The starting design is a nanobody set against a stress-response A/B barrel domain-containing protein from Selenastraceae, possibly just one domain of that protein.

Target sequence: MAAHVQHVVVIKFQEHTSDDQIAAFFADALEMTKHIPGITKFVHGPNCSPEGLTGDFTHAFIMSFESAAARDGYLPHDKHEEFKAKWLPSVEKIFVIDI

Starting nanobody: QVQLQESGGGSVQPGGSLTLSCAASGYTDRLPWMGWFRQAPGKENEGVAAIIVRSGAITYADSVKGRFTISRDNAKDTVYLRMNSLKPEDTAIYYCASFYLDPESGRFRRYWGQGTQVTVSS

The predicted pose of the binder on its target:
Amino acid sequence: MAAHVQHVVVIKFQEHTSDDQIAAFFADALEMTKHIPGITKFVHGPNCSPEGLTGDFTHAFIMSFESAAARDGYLPHDKHEEFKAKWLPSVEKIFVIDI
Amino acid sequence: QVQLQESGGGSVQPGGSLTLSCAASGYTDRLPWMGWFRQAPGKENEGVAAIIVRSGAITYADSVKGRFTISRDNAKDTVYLRMNSLKPEDTAIYYCASFYLDPESGRFRRYWGQGTQVTVSS
């Protein structure tokens, strides 16, 4: 039975990325999800963990997929590639885990 | 190390054309993104055009859509920016850029060329 996939992405933006640019990043990501099949949920936000175990990451999102096949279709999807072409220059560091 | 070398800048009248090139050398086999930025006097850098190397996905700034074309020579690790219908507001130093994702650290390492001047004057 194919299980849902949680695609967890933890991000540090480049040092001079403004709050408005960060908001635009996530607004563009949300818009992208509307055009890609099999995405069931998208949540994002700044780190609010109080434990001091986040390293230098500042933000995260979780993109939920109905199946591993849906996640696999997202990765090369044209809308995802367009998003990356625009926003990769604003990212300093990324960490990804799927569960 | 990756090194980026731009060429093709110069002066041209409004309505004219120029083609910029950017040759990458060094550890070029894992450059996932190549693109062009520009900086006009007194303004911040703005992205102009970019290509995702593996997929061929392209983006353009709204101000250049329909006038500029980015392309890549797969055999030579070189990207081109063909600029048509140039306007005085296109005057800037144009920088080639690339980003490499270091899989051990998860960091995007940035490489910039030294820039090439484009001047569009009436």

Residues are numbered sequentially along each chain, not by an antibody scheme. All structures here are computed, so every effect on binding is a prediction rather than a measurement.

The nanobody covers a helical stretch of the target, E81 to S90, and the strand that follows, E92 to F95. Its CDR2 lies along the helix, joined by W33 from CDR1 and F37 from the framework. CDR3 reaches from the helix end to the strand, where binder G106 and F108 make backbone hydrogen bonds with target I94 and E92. Binder R107 forms salt bridges with target D56 and E92. Each candidate is compared with the template, the best design up to that point.

The first candidate is I52M, in CDR2, where the isoleucine packs against target K84 and A85. Model output shows greatly improved binding, and this becomes the template. Methionine keeps those contacts and reaches target L88, while binder R110 gains a hydrogen bond to the target's P89 backbone. A longer, unbranched side chain probably fills this nonpolar patch better.

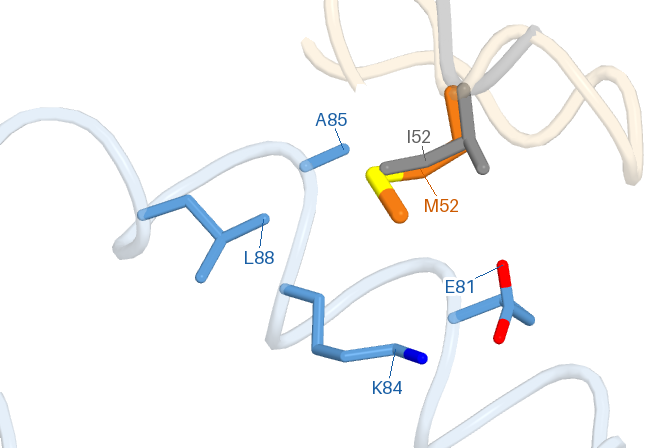
I52M beside target K84, A85 and L88, with the old side chain gray, the new one orange and target residues blue. Throughout, dashed lines are the polar contacts of just the one model drawn; the description keeps to bonds found in a majority of the models.

A57Y changes a CDR2 alanine that rests against target E81 and E82. The predicted binding verdict is strongly unfavorable, and A57 stays. Tyrosine touches the same glutamates and adds a hydrogen bond to E82, so the contacts do not explain the loss. The ring may be too bulky this close to the helix.

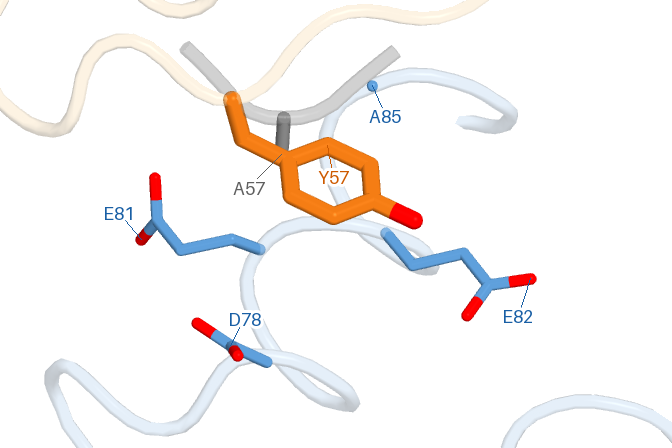
A57Y with target D78, E81, E82 and A85.

W33M replaces the CDR1 tryptophan, which packs on target A85, L88 and P89 and hydrogen-bonds to the A85 backbone. After this mutation, the binder is predicted to hold on far more loosely than the template, which is kept. The hydrogen bond disappears, and both position 33 and binder M52 lose touch with L88. The indole apparently supplies a donor and a broad surface that methionine cannot.

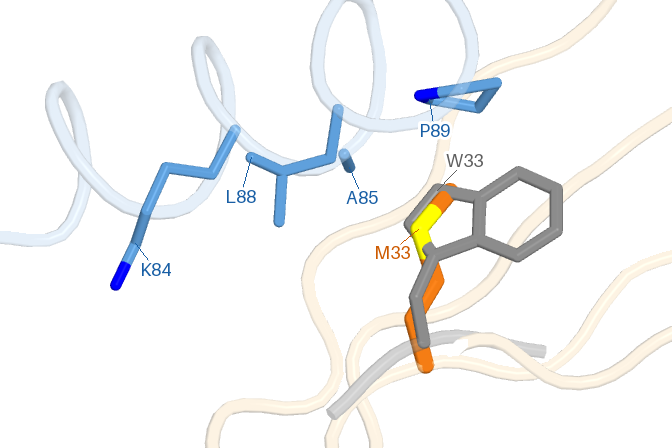
W33M with target K84, A85, L88 and P89.

S105I alters a CDR3 serine that only grazes target K93. With this variant, binding is expected to decrease, so serine remains. Isoleucine makes equally little contact, leaving no clear explanation, though a largely exposed hydrophobic group could be a cost.

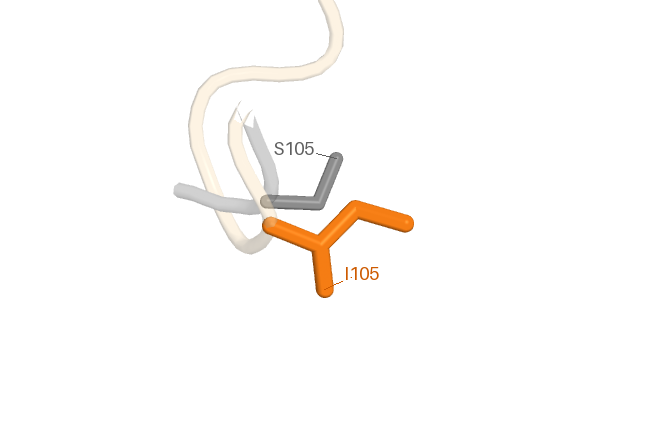
S105I, with no target residue near enough to draw.

M52R+R110S changes both CDR2 and CDR3. M52 lies against target K84, A85 and L88, while R110 touches target Q14 and P89 and hydrogen-bonds to the backbone of P89 and V91. The pair seems to hurt predicted binding badly and is dropped. No reliable binding arrangement emerges. Arginine at 52 would put positive charge on a nonpolar patch beside K84, but this candidate cannot separate the two mutations.

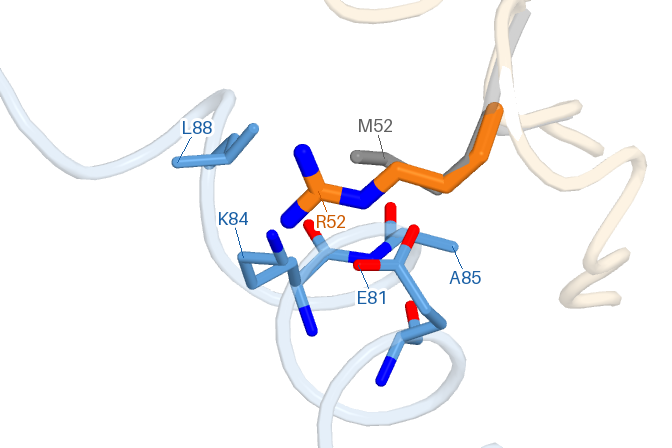
M52R, laid onto the earlier design's pose, with target E81, K84, A85 and L88.

F99W enlarges a CDR3 ring that sits against target L88 and P89. The model reports severely impaired binding, and the template stands. The binder's placement becomes uncertain, so new contacts cannot be read. Space at the helix end is plausibly too tight for an indole.

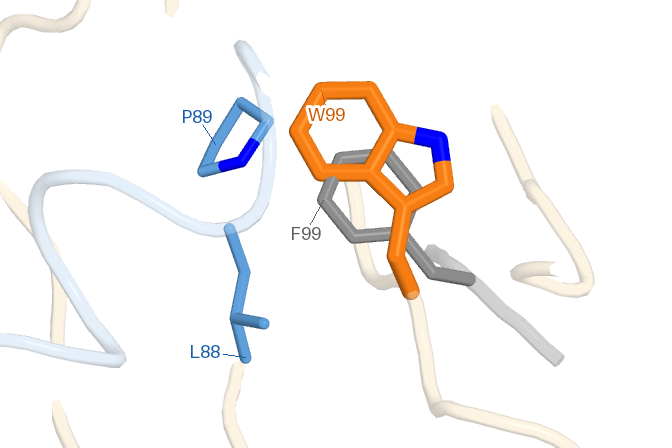
F99W with target L88 and P89.

T59R swaps a CDR2 threonine that contacts target A85 and K86. The computed verdict on binding is unfavorable, and threonine is retained. Arginine keeps both contacts but brings its positive charge close to K86, which suggests repulsion.

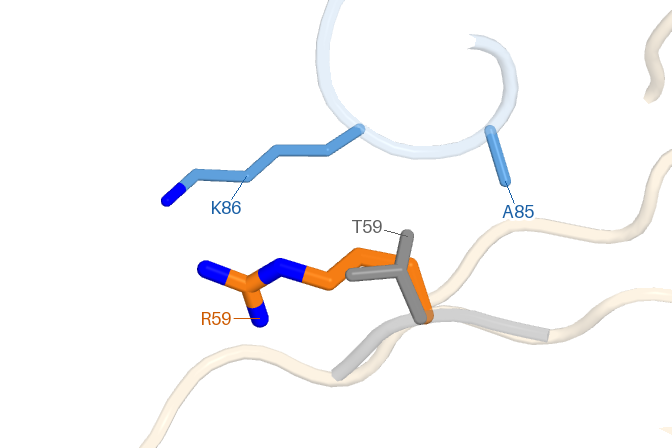
T59R with target A85 and K86.

F99Y adds a hydroxyl to the ring facing target L88 and P89. The modeled binder grips more loosely than the template, so the mutation is discarded. Tyrosine keeps P89 but loses L88. As with tryptophan, extra size may be the trouble, here combined with a polar tip.

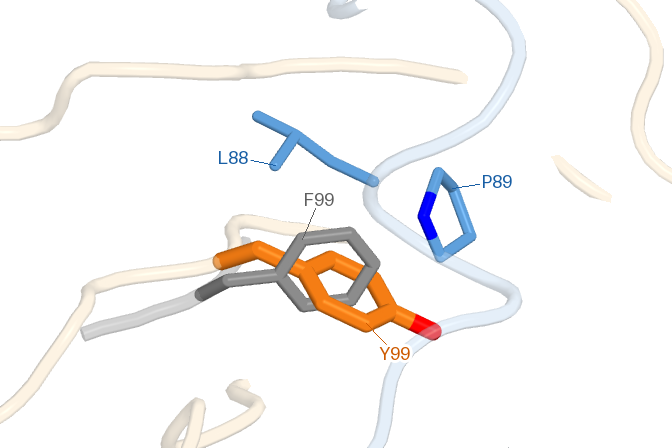
F99Y with target L88 and P89.

S55N changes the CDR2 serine that touches and hydrogen-bonds to target E81. Binding is expected to fall steeply, and S55 stays. The model finds no convincing way to seat this variant. Asparagine can also donate hydrogen bonds, so the short reach of serine, or the loop shape it allows, may be what matters.

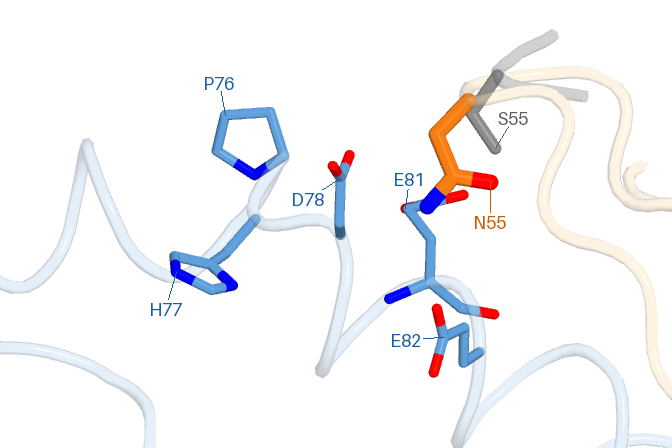
S55N, laid onto the earlier design's pose, with target H77, D78, E81 and E82.

I58T+G106F combines a CDR2 position that scarcely reaches target A85 with the CDR3 glycine whose backbone pairs with target I94. The combination seems to help predicted binding, and both mutations enter the template. T58 remains marginal. F106 preserves the backbone bond and lays its ring against target F95, while binder R107 gains packing on target E92. The aromatic contact is an appealing explanation, although neither mutation is tested alone.

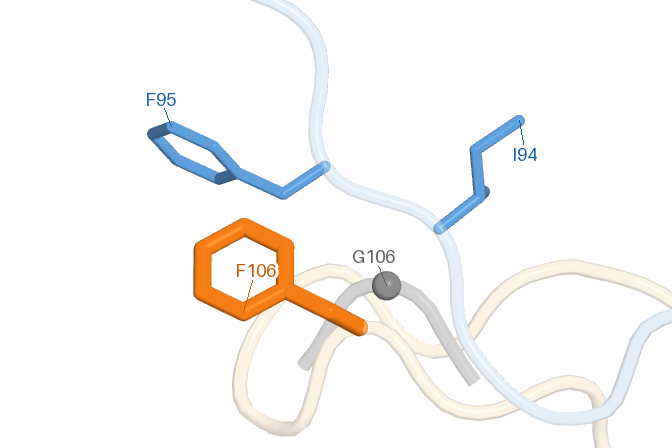
G106F with target I94 and F95.

F99M puts a flexible chain in place of the ring that meets target L88 and P89. Model output indicates improved binding, and M99 is carried forward. Methionine retains both contacts, and binder R110 picks up a hydrogen bond to target Q14. Given the losses with larger rings, this spot appears to prefer a slim, adaptable nonpolar group.

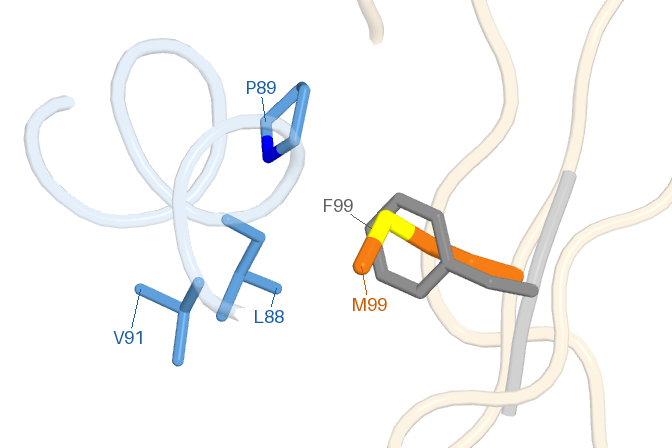
F99M with target L88, P89 and V91.

M99K replaces that methionine, packed on target L88 and P89, with a charged chain of similar length. The predicted verdict is unfavorable, so M99 stays. Lysine hydrogen-bonds to the target backbone at L88, P89 and V91 but gives up packing on L88. Binder R110 also loses target Q14 and its bond to P89. The two positive side chains may compete for the same backbone carbonyls.

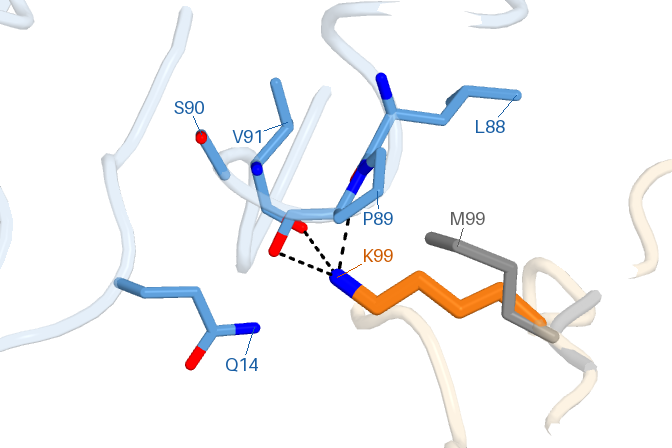
M99K with target Q14, L88, P89, S90 and V91.

E104S removes a charge from a CDR3 position with no lasting target contact. Afterward, the binder is predicted to hold about as tightly as the template, which is left unchanged. Serine makes no consistent contact either, as suits a position outside the interface.

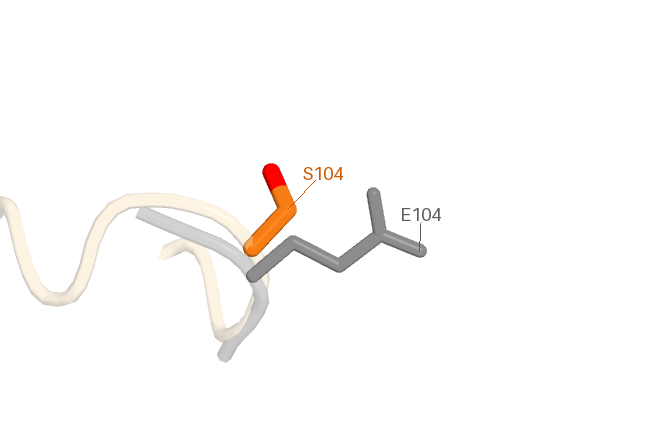
E104S, with no target residue within drawing range.

P32D+R109I mutates one residue in CDR1 and one in CDR3, neither in steady contact with the target. Binding is expected to increase, and the pair joins the template. The new side chains also stay off the target, but binder R110 gains a hydrogen bond to the target's L88 backbone. The benefit may be indirect, through loop shape or overall charge, and cannot be assigned to either mutation.

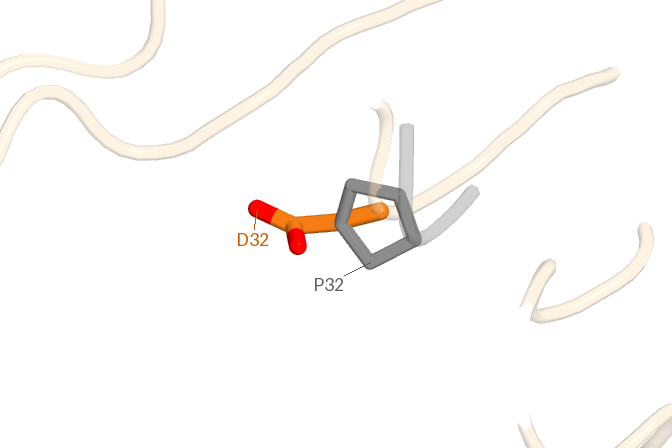
P32D, with no target residue close enough to show.

F106M changes the CDR3 residue that packs on target F95 and pairs with the I94 backbone. The change seems to do essentially nothing to predicted binding, and F106 is kept. Methionine maintains both interactions and also touches target F57. An aromatic ring therefore looks optional here.

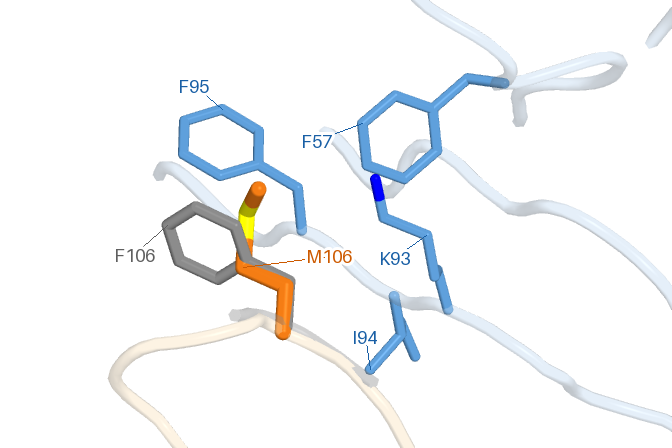
F106M with target F57, K93, I94 and F95.

L101M exchanges a CDR3 leucine resting on target I94. The model shows practically unaltered binding, so leucine remains. Methionine covers the same residue, suggesting that either nonpolar chain will serve.

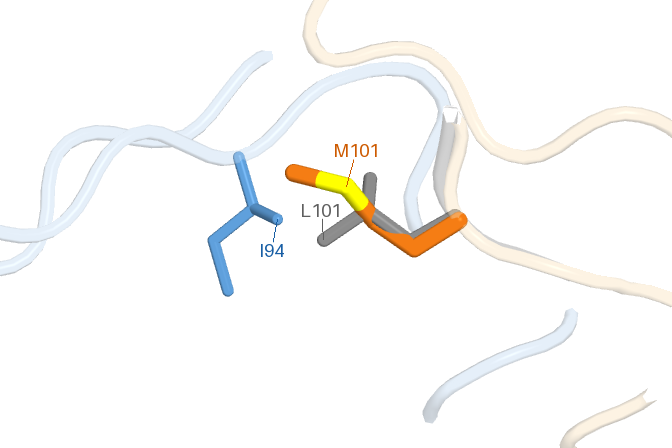
L101M with target I94.

F106L+R110S alters two CDR3 residues. F106 contacts target I94 and F95, while R110 now hydrogen-bonds to target Q14 and the backbone of L88, P89 and V91. The computed verdict is neutral, and the template is unchanged. Leucine preserves the interactions at 106, but S110 has no stable contact. The arginine's bonds may barely repay the cost of shedding water, unless leucine masks a loss. This also points toward M52R as the likelier problem in the earlier pair.

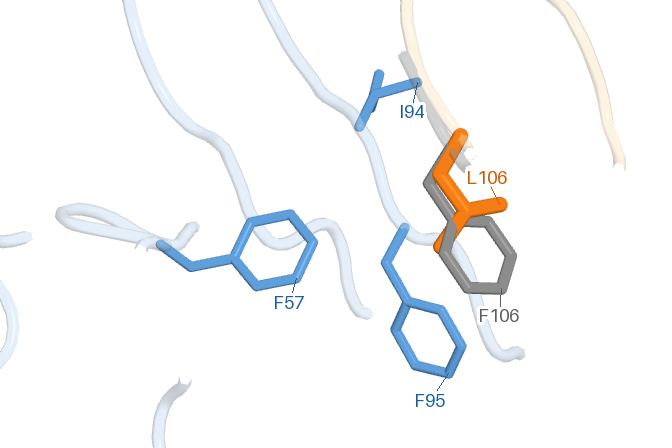
F106L with target F57, I94 and F95.

W33L+M99R replaces two binder residues that pack on target L88 and P89, with W33 also touching A85 and bonding to its backbone. The variant is predicted to hold on much more loosely and is set aside. L33 keeps only P89, while R99 touches L88 and hydrogen-bonds to the L88 and V91 backbone. Binder F37 loses target P89, and binder F108 loses L88 while gaining packing on E92. Both mutations could contribute, since W33M and M99K each lowered predicted binding alone.

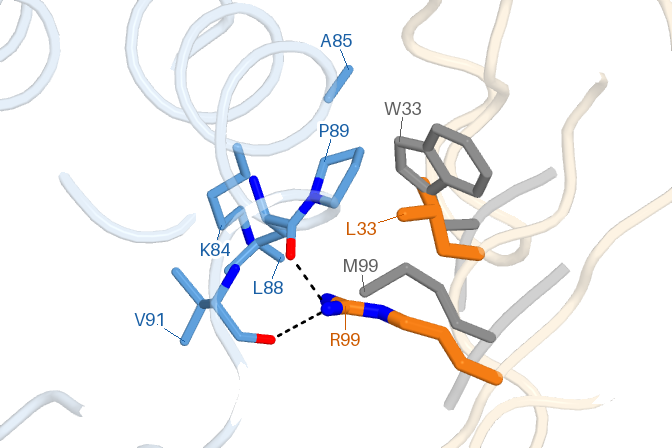
W33L+M99R with target K84, A85, L88, P89 and V91.

S105T+R110S pairs a change at the serine skimming target K93 with removal of the arginine bonded to target Q14 and the L88, P89 and V91 backbone. Binding is expected to stay level, and neither mutation is adopted. T105 hardly touches K93, S110 makes no steady contact, and binder R107 no longer sits near the like charge of target K12. Again R110 looks dispensable, although compensation remains possible.

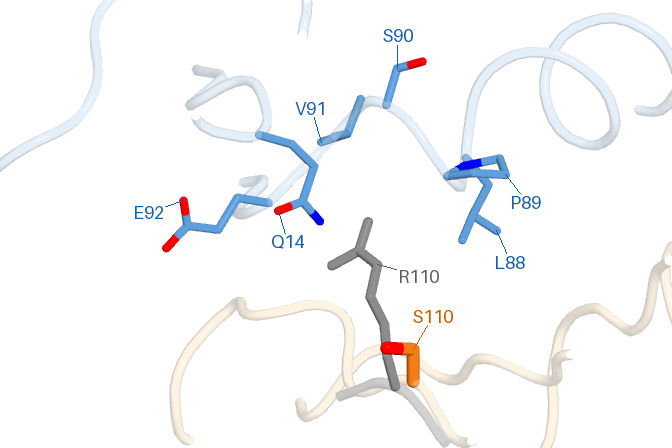
R110S with target Q14, L88, P89, V91 and E92.

The best design overall carries P32D+I52M+I58T+F99M+G106F+R109I. It is predicted to bind far better than the starting nanobody, with a confidently modeled interface.

Final sequence: QVQLQESGGGSVQPGGSLTLSCAASGYTDRLDWMGWFRQAPGKENEGVAAIMVRSGATTYADSVKGRFTISRDNAKDTVYLRMNSLKPEDTAIYYCASMYLDPESFRFIRYWGQGTQVTVSS

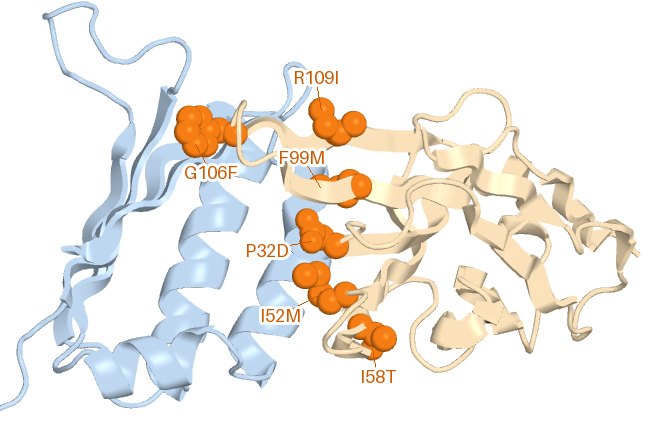
The final complex, with the target pale blue, the binder pale orange and side chains that differ from the start as orange spheres.

The predictions favor close nonpolar packing around target A85, L88 and P89. On the binder, that means tryptophan at 33, with its backbone hydrogen bond, and methionine at 52 and 99, alongside F37 and F108. Facing target E81 and E82, they favor the small S55 and A57. Along the target strand, the backbone pairing of binder 106 and 108 persists, as does the salt bridge from R107 to target E92, though none is tested by removal. Phenylalanine, methionine or leucine at 106 can cover target F95, and leucine or methionine at 101 can cover I94. Binder 104 and apparently 110 tolerate serine.

The models argue against smaller nonpolar residues at 33, larger rings or positive charge at 99, arginine at 59 and probably 52, bulkier residues at 55 and 57, and isoleucine at 105. On this surface, added hydrogen bonds do not appear to make up for lost nonpolar fit.